Reading a nanobody interface on a UTRA domain, one edit at a time

The target is a UTRA domain-containing protein from Clostridium; such domains are best known as the ligand-sensing parts of bacterial gene regulators. The site poses a mixed chemical problem. One edge strand, Y2 to L9, offers exposed backbone along with greasy side chains (I4, L7, L9) and charged ones (K3, R6, R8). Beside it, a helix presents R32 close to the acid E36, with L35 nearby. A loop at G12 and another at N71 complete the surface. A binder has to satisfy backbone, grease and charge at once.

Target sequence: MYKINRLRLVDGEAVANEVVYIPCEYCGFVTRDDLEGSLFKLLEEKGHIIESTESSLAAVIMDDELKDLFNVDKQVPLLKSHNTALNSEGEIIYVEDAIYRSDKYILEINISKREGKLK

The binder is a nanobody, numbered sequentially along its chain.

Starting nanobody sequence: QVQLQESGGGLVQAGGSLRLSCAASGRTFDIATMGWFRQAPGKEREFVATILWVNGRTYYTDSVKGRFTISRDNAKNTVYLQMNSLKPDDTAVYYCAADDDEGYVTKNAVLYDYWGQGTQVTVSS

Co-folded model of the target and the binder:
């Protein structure tokens, strides 16, 4: 899988670290335009339709590496997510690992019931 | 529409220092980040350091922390990379890069829009 690691900023302040893993068939040709608002479109054009997302969410304690990453010298509340996007056949389309400063960033989660009916 | 011009590369002995410069011209008010990548022969271009234009916050790859310092001169639209305690492993072509996305800083070269032509740094034993 091709790894994309970004630090999200609000007014120059780091509020989230987002790591996305996408299928390796795009490794040599991924551009900025492919990633910014069109990752879903790129995957869809290659026949990878997202049917569901498997997600986990946990509170985490800030360690020295995270203090450096977020440029803070104190404990702040952190939220870690792990997301796996799946197609209708249960194959992984992408994986996302992210850590958020929950004092600066609100995660909005929309949980829809998807029926995994056989084709 | 941003042009980047590197300078300051050369040959230096291990333990020595070099200072790289990168001047930006053109539509420079759009720049949100500027920084440096490097590429050794046969290797992928790797992130070295970047600086945020809005507040001067800096980010470094682990192998250069404590040895390299990125800085900026807003009046000249120029960033500098002060490279101290150079090692043979620092030998590479160093590329200046710039990006206009205020919402992210990234270590992925593919996500930078503007590039210089590169300057060679060679560190001998």
């Amino acid at each position: 899988m091709y790894k994309i690691n970004r630090l999200r900023l609000v007014d120059g302040e780091a509020v989230a670290n987002e790591v996305v893993y996408i299928p390796c068939e795009y490794c040599g040709f991924v551009t900025r335009d492919d990633l910014e608002g069109s990752l879903f479109k790129l995957l869809e054009e290659k026949g990878h339709i997202i049917e569901s997302t498997e997600s986990s969410l946990a509170a985490v304690i800030m360690d020295d590496e995270l203090k450096d990453l977020f440029n803070v010298d104190k404990q702040v509340p952190l939220l870690k997510s792990h997301n796996t996007a799946l197609n209708s056949e249960g194959e992984i389309i992408y994986v996302e690992d992210a850590i958020y400063r929950s004092d600066k960033y609100i995660l909005e989660i929309n949980i829809s019931k998807r029926e995994g009916k056989l084709k | 529409q941003v042009q980047l011009q590197e300078s300051g590369g050369g040959l230096v002995q291990a333990g020595g220092s070099l200072r790289l410069s990168c001047a930006a011209s053109g539509r420079t008010f759009d720049i949100a980040t500027m920084g440096w990548f490097r590429q050794a022969p046969g290797k992928e271009r790797e992130f070295v350091a970047t600086i945020l234009w809005v507040n001067g916050r800096t980010y470094y790859t682990d192998s250069v922390k404590g040895r390299f310092t990125i800085s900026r001169d807003n009046a000249k639209n120029t960033v500098y990379l002060q490279m101290n305690s150079l090692k043979p492993d620092d030998t590479a072509v160093y590329y200046c890069a710039a990006d206009d996305d205020e919402g992210y800083v990234t270590k992925n070269a593919v996500l930078y829009d503007y590039w210089g032509q590169g300057t060679q740094v060679t560190v001998s034993s």

In the starting model, the long CDR3 loop lies along the target strand and reaches the helix, while CDR2 covers L9, G12, L7 and N71. Four binder acids, D99, D100, D101 and D113, form salt bridges with the target's R32. Structures and changes in binding alike are computed here, not measured. Each round tests one edit on the parent, the best design so far, and a variant that is predicted to be better becomes the new parent. Try guessing each answer before reading it.

Round 1. The edit is N108L, in CDR3. In the parent, the N108 side chain hydrogen-bonds to the backbone of the target's K3 and N5 and packs against I4. Judge the N108L variant: does predicted binding to the target drop?
Prediction: Yes, it drops, and by a wide margin. The model finds no binding pose it can trust, so there are no new contacts to read. Leucine could still offer grease to I4, but its side chain cannot hydrogen-bond, which probably explains the loss. The parent stays.

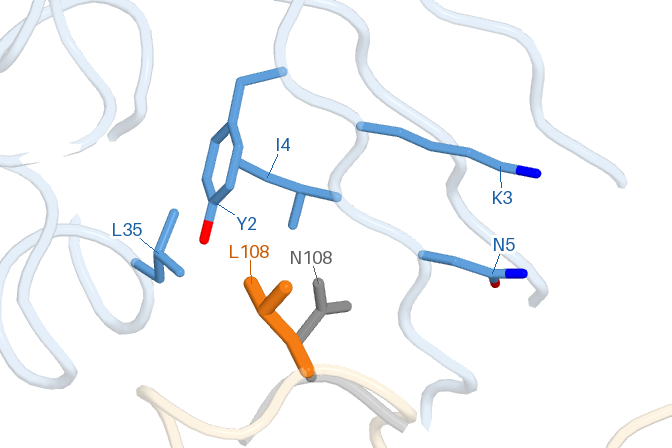
N108L beside target residues Y2, K3, I4, N5 and L35, with the old side chain in gray, the new one in orange and the target in blue. Here and below, any dashes link polar atoms that lie close in one sampled model; the discussion ignores those that don't recur across predictions.

Round 2. The edit is Y104H, also in CDR3. Y104 packs on the target's R6, L7 and R8 and hydrogen-bonds to R8 and E18. Evaluate how Y104H affects this binder compared with the parent.
Prediction: It probably underperforms the parent, by a large amount. Again the modelled complex is too uncertain to supply contacts. Histidine is still aromatic, but it is smaller and lacks tyrosine's hydroxyl, so it may cover less and bond less well. The parent is unchanged.

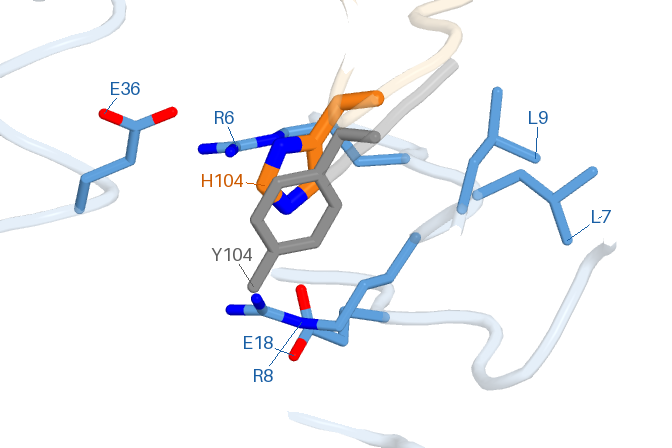
Y104H beside target residues R6, L7, R8, L9, E18 and E36.

Round 3. The edit is L111M, near the end of CDR3. L111 packs on R6, R32 and L35 of the target. Is this binder improved by L111M?
Prediction: It appears not; binding worsens. No reliable placement emerges for the variant. Both side chains are greasy and similar in size, so the likelier cause is shape: methionine is unbranched and more flexible. That is a tentative reading, and L111 stays.

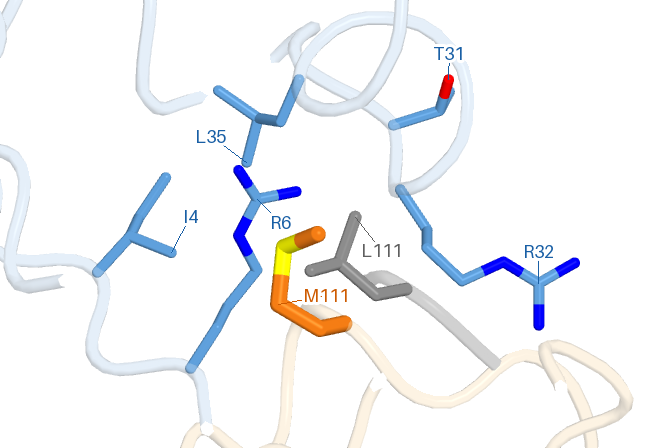
L111M beside target residues I4, R6, T31, R32 and L35.

Round 4. The edit is Y104M, back at the tyrosine that packs on the target's R6, L7 and R8 and hydrogen-bonds to R8 and E18. Judge the Y104M variant: does predicted binding to the target drop?
Prediction: Yes, it drops, and heavily. The model cannot settle on how this variant would sit. Methionine keeps some grease but has neither the ring nor the hydroxyl, and the missing hydroxyl is a lack it shares with histidine. Y104 remains in the parent.

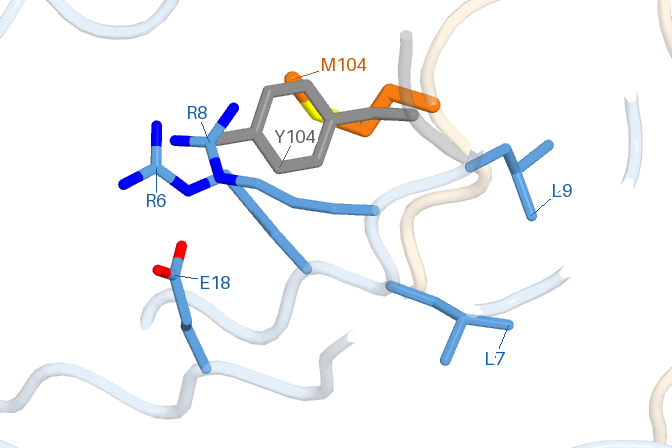
Y104M beside target residues R6, L7, R8, L9 and E18.

Round 5. The edit is L52F, in CDR2. L52 packs on the target's L9 and G12. Evaluate how L52F affects this binder compared with the parent.
Prediction: It probably underperforms the parent, and the gap is large. The prediction gives no dependable contacts for F52. Phenylalanine is just as greasy, so bulk is the more plausible problem: the ring may be too large for this spot. L52 is kept.

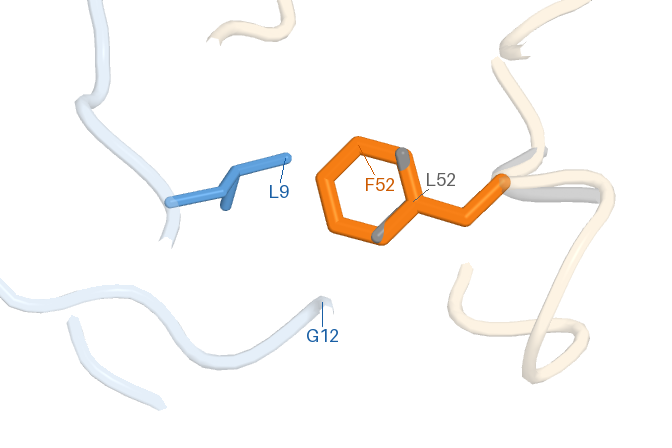
L52F laid onto the earlier design's pose, beside target residues L9 and G12.

Round 6. The edit is D101S, in CDR3. D101 packs on the target's R32 and forms a salt bridge with it, though it also sits close to E36, a like charge. Is this binder improved by D101S?
Prediction: It appears not; binding worsens. The computed pose is not firm enough to interpret. Serine removes the awkward closeness to E36, but it also gives up the negative charge that pairs with R32, and that probably costs more. D101 stays.

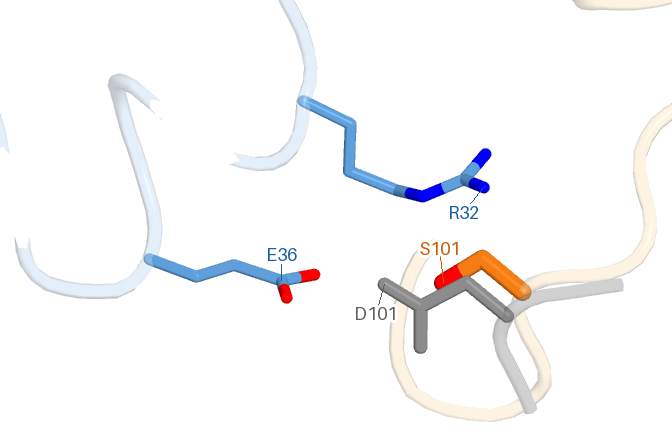
D101S beside target residues R32 and E36.

Round 7. The edit is D101L, at the same acid, with its salt bridge to the target's R32 and its uneasy neighbor E36. Judge the D101L variant: does predicted binding to the target drop?
Prediction: Yes, it drops, by a large amount. As with serine, the model offers no trustworthy arrangement. Leucine is uncharged too, and it brings grease to a charged patch, so the loss fits the same inference. The parent is still the starting design.

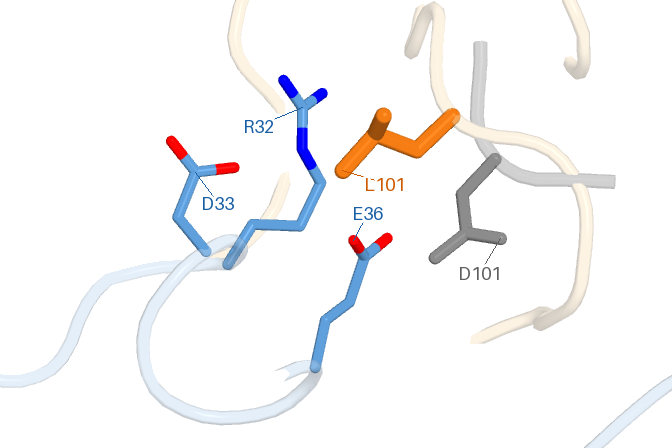
D101L beside target residues R32, D33 and E36.

Round 8. The edit is N108D, returning to the asparagine whose side chain hydrogen-bonds to the backbone of the target's K3 and N5 and which packs on I4. Evaluate how N108D affects this binder compared with the parent.
Prediction: It probably underperforms the parent, by a wide margin. No contacts can be read with confidence. Aspartate is close to asparagine in size and still polar, so the added negative charge is the likely culprit, even with K3 nearby. N108 stays.

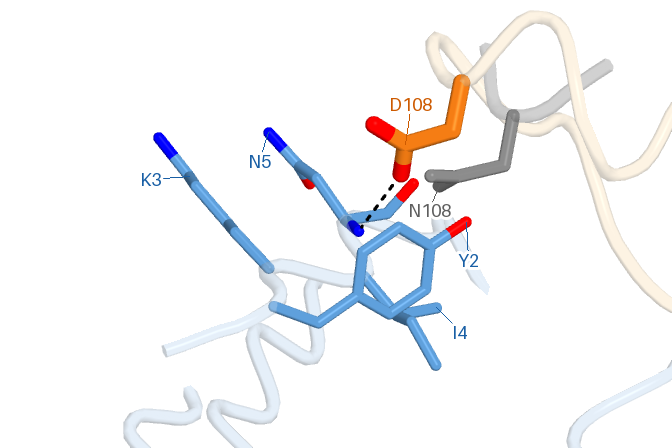
N108D beside target residues Y2, K3, I4 and N5.

Round 9. The edit is Y112W, late in CDR3. Y112 makes no lasting contact with the target. Is this binder improved by Y112W?
Prediction: It appears so. W112 does not touch the target steadily either; the one recorded gain is that the binder's T106 now packs on the target's R6. An indirect effect through the loop is possible, but the contacts do not explain the result. The variant becomes the parent.

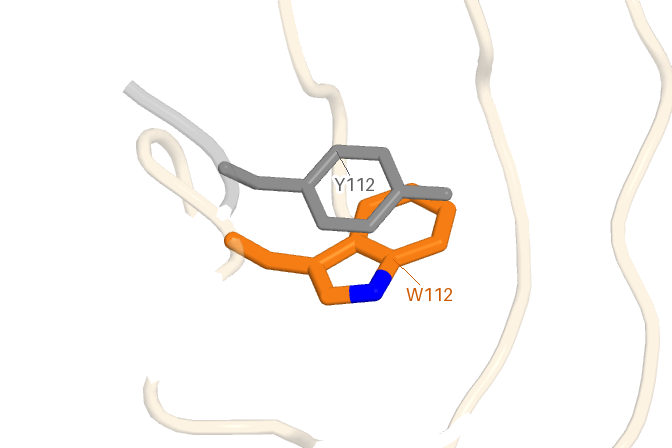
Y112W, with no target residue close enough to be drawn.

Round 10. The edit is D101S once more, now in the parent that carries W112. D101 still packs on and pairs with the target's R32, near E36. Judge the D101S variant: does predicted binding to the target drop?
Prediction: Yes, it drops, this time by a large amount. Once again the model has no settled pose. Losing the charge that faces R32 remains the simplest explanation, and the new tryptophan does not make up for it. The parent keeps D101.

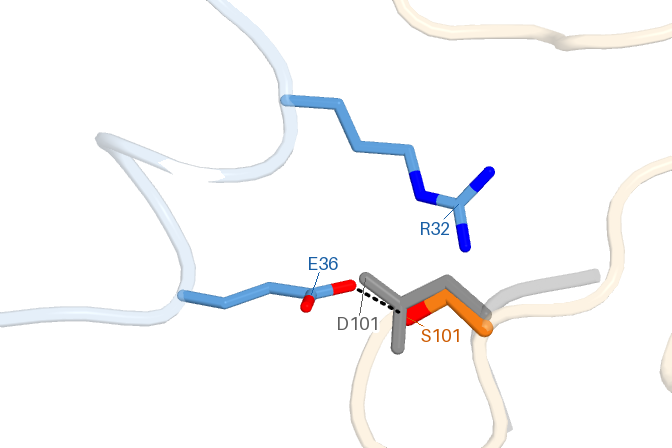
D101S in the W112 background, beside target residues R32 and E36.

Round 11. The edit is G103Y, in CDR3. G103 meets the target's L9 through a hydrogen bond between the two backbones. Evaluate how G103Y affects this binder compared with the parent.
Prediction: It probably matches the parent. Y103 keeps the same backbone bond to L9, and its large side chain adds no listed contact. Since the interaction runs through the backbone, the change of side chain probably matters little. With no gain, G103 stays.

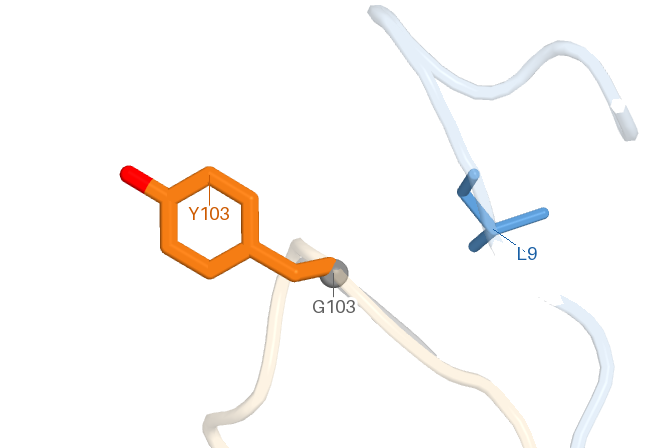
G103Y beside target residue L9.

Round 12. The edit is V105Y, in CDR3. V105 shares a backbone-to-backbone hydrogen bond with the target's L7 and packs on L7 and L9. Is this binder improved by V105Y?
Prediction: It appears not; binding worsens. Y105 keeps the backbone bond and the packing on L7 but loses its contact with L9. A compact, greasy side chain probably suits these two leucines better than a large ring with a polar hydroxyl. V105 is retained.

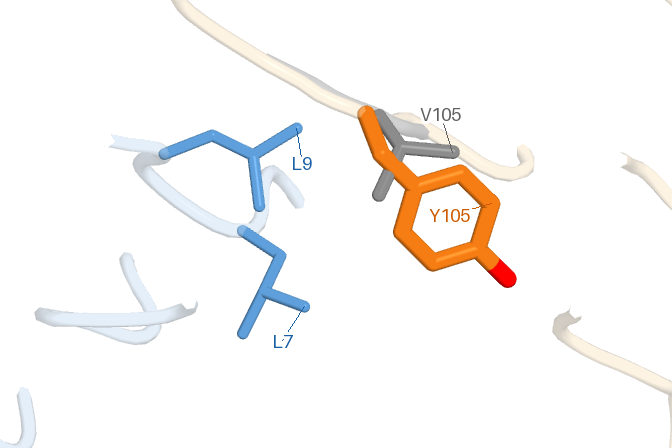
V105Y beside target residues L7 and L9.

Round 13. The edit is N108T, a third substitution at the position that bonds to the backbone of the target's K3 and N5 and packs on I4. Judge the N108T variant: does predicted binding to the target drop?
Prediction: No, it holds steady. T108 still hydrogen-bonds to the backbone of N5 and packs on I4, now also on Y2, but the bond to K3 goes. Nearby, K107 gains contacts with N5, while V105, T106 and L111 each lose one. Threonine is polar and uncharged like asparagine, which may be why it is tolerated. The parent keeps N108.

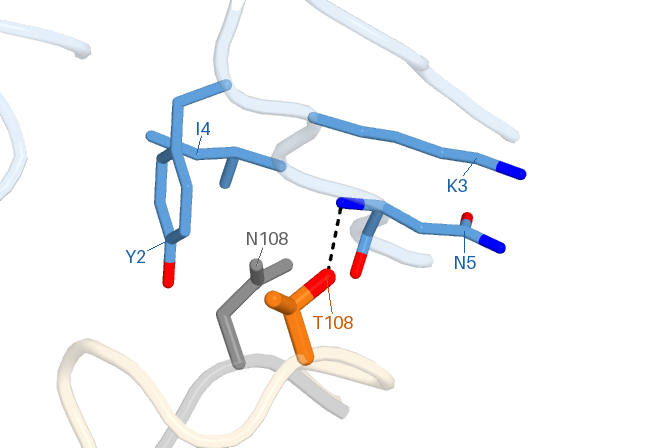
N108T beside target residues Y2, K3, I4 and N5.

Round 14. The edit is T106N, in CDR3. The T106 side chain hydrogen-bonds to the backbone of the target's N5, and the residue packs on R6. Evaluate how T106N affects this binder compared with the parent.
Prediction: It probably outperforms the parent. N106 keeps the packing on R6 but loses the bond to N5. Next door, K107 picks up a backbone-to-backbone bond with N5 and packs on it; D101 is no longer listed close to E36, and V110 loses its packing on Y2. The neighbor's gain may outweigh the loss, though the contacts do not settle it. N106 joins W112 in the parent.

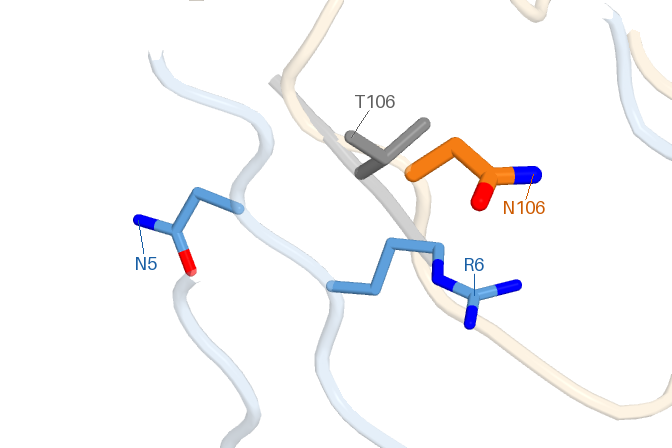
T106N beside target residues N5 and R6.

Round 15. The edit is K107F, in CDR3. K107 now bonds backbone to backbone with the target's N5 and packs on it. Is this binder improved by K107F?
Prediction: It appears so. F107 keeps both contacts and extends its packing to R6 and L7, although D101 is again close to E36. A greasy aromatic ring probably suits L7 better than a charged lysine, which also sits poorly near the positive R6. F107 is carried forward.

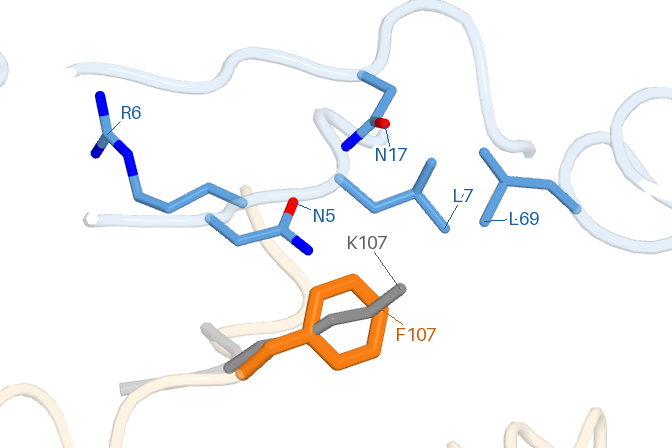
K107F beside target residues N5, R6, L7, N17 and L69.

Round 16. The edit is V54I, in CDR2. V54 only grazes the target's G12. Judge the V54I variant: does predicted binding to the target drop?
Prediction: No, it holds steady. I54 makes equally faint contact with D11 and G12, and the binder's L52 regains packing on G12. The extra carbon is a small change at the edge of the interface, so a small effect is unsurprising. V54 stays.

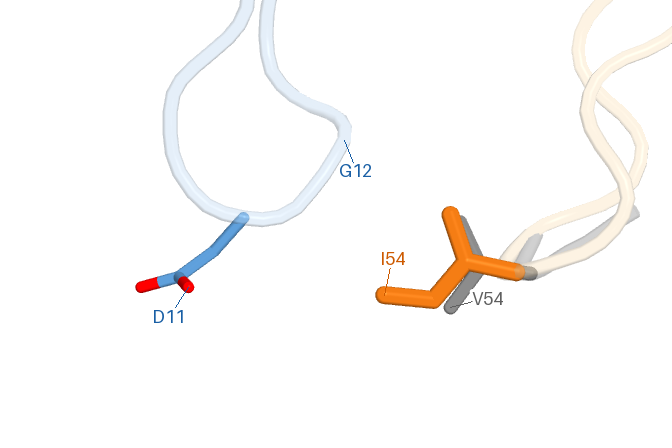
V54I beside target residues D11 and G12.

Round 17. The edit is F107S, in CDR3. F107 bonds backbone to backbone with the target's N5 and packs on N5, R6 and L7. Evaluate how F107S affects this binder compared with the parent.
Prediction: It probably underperforms the parent. S107 keeps the backbone bond and the N5 contact but loses R6 and L7, and Y104 also stops packing on L7. New packing by L52 on G12 and N106 on R6 does not compensate. Serine is probably too small and polar to replace the ring, so F107 stays.

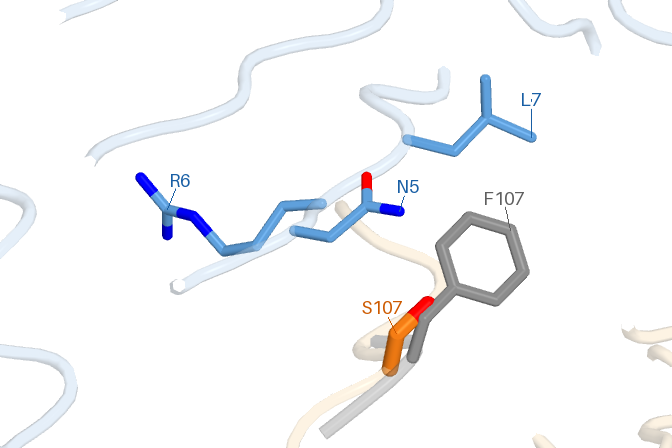
F107S beside target residues N5, R6 and L7.

Round 18. The edit is G103Y again, now with N106, F107 and W112 in place. G103 still bonds backbone to backbone with the target's L9. Is this binder improved by G103Y?
Prediction: It appears not; nothing changes. Y103 keeps the L9 bond. Nearby, Y104 gains packing on E18 but loses its hydrogen bond to R8. As before, the new side chain itself finds no listed partner, which fits a position that works through its backbone. G103 stays.

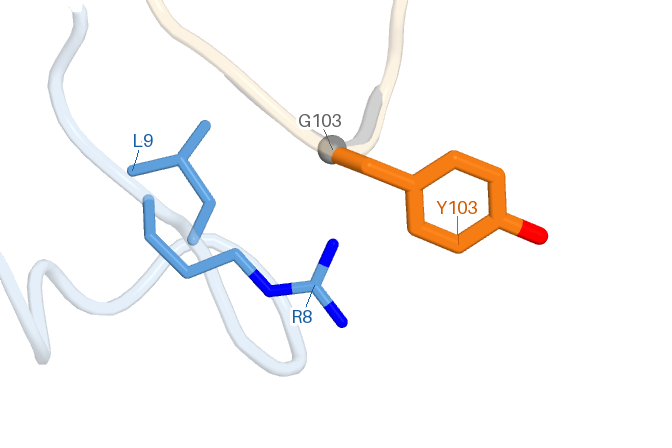
G103Y beside target residues R8 and L9.

The best design is therefore the parent from Round 15, which carries Y112W, T106N and K107F. It is predicted to bind far better than the start, with moderate confidence in its modelled interface.

Final nanobody sequence: QVQLQESGGGLVQAGGSLRLSCAASGRTFDIATMGWFRQAPGKEREFVATILWVNGRTYYTDSVKGRFTISRDNAKNTVYLQMNSLKPDDTAVYYCAADDDEGYVNFNAVLWDYWGQGTQVTVSS

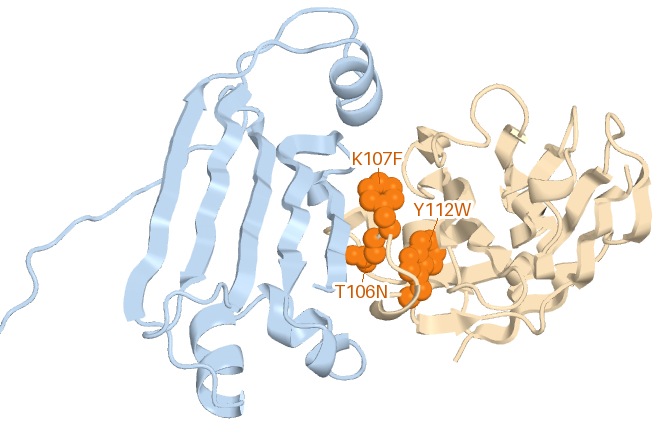
The whole final complex, with the target in pale blue, the binder in pale orange and the side chains that differ from the start as orange spheres.

What does this target want from a binder? Along its edge strand, the predictions favor a CDR3 that pairs with the backbone while placing a suitable side chain at each step. Position 104 wants tyrosine, with both ring and hydroxyl; histidine and methionine fall well short. Position 105 favors compact valine over tyrosine against L7 and L9. Position 107 favors a greasy aromatic: phenylalanine is predicted to beat both lysine and serine. Position 108 wants a polar, uncharged side chain that can hydrogen-bond, so asparagine or threonine serves, while leucine and aspartate do not.

At the helix, R32 calls for negative charge. Position 101 should stay acidic, since serine and leucine both lose ground despite E36 nearby. D99, D100 and D113 also pair with R32, but they were never varied, so their individual worth is unknown. Position 111 favors leucine over methionine. In CDR2, position 52 favors leucine over the bulkier phenylalanine, while position 54 accepts valine or isoleucine.

Some lessons are less certain. Asparagine at 106 and tryptophan at 112 are predicted to help, but their contacts do not clearly say why. Position 103 tolerates tyrosine without rewarding it. Above all, the predictions advise against removing charge opposite R32, adding charge at 108, or crowding the small greasy contacts around L7, L9 and G12.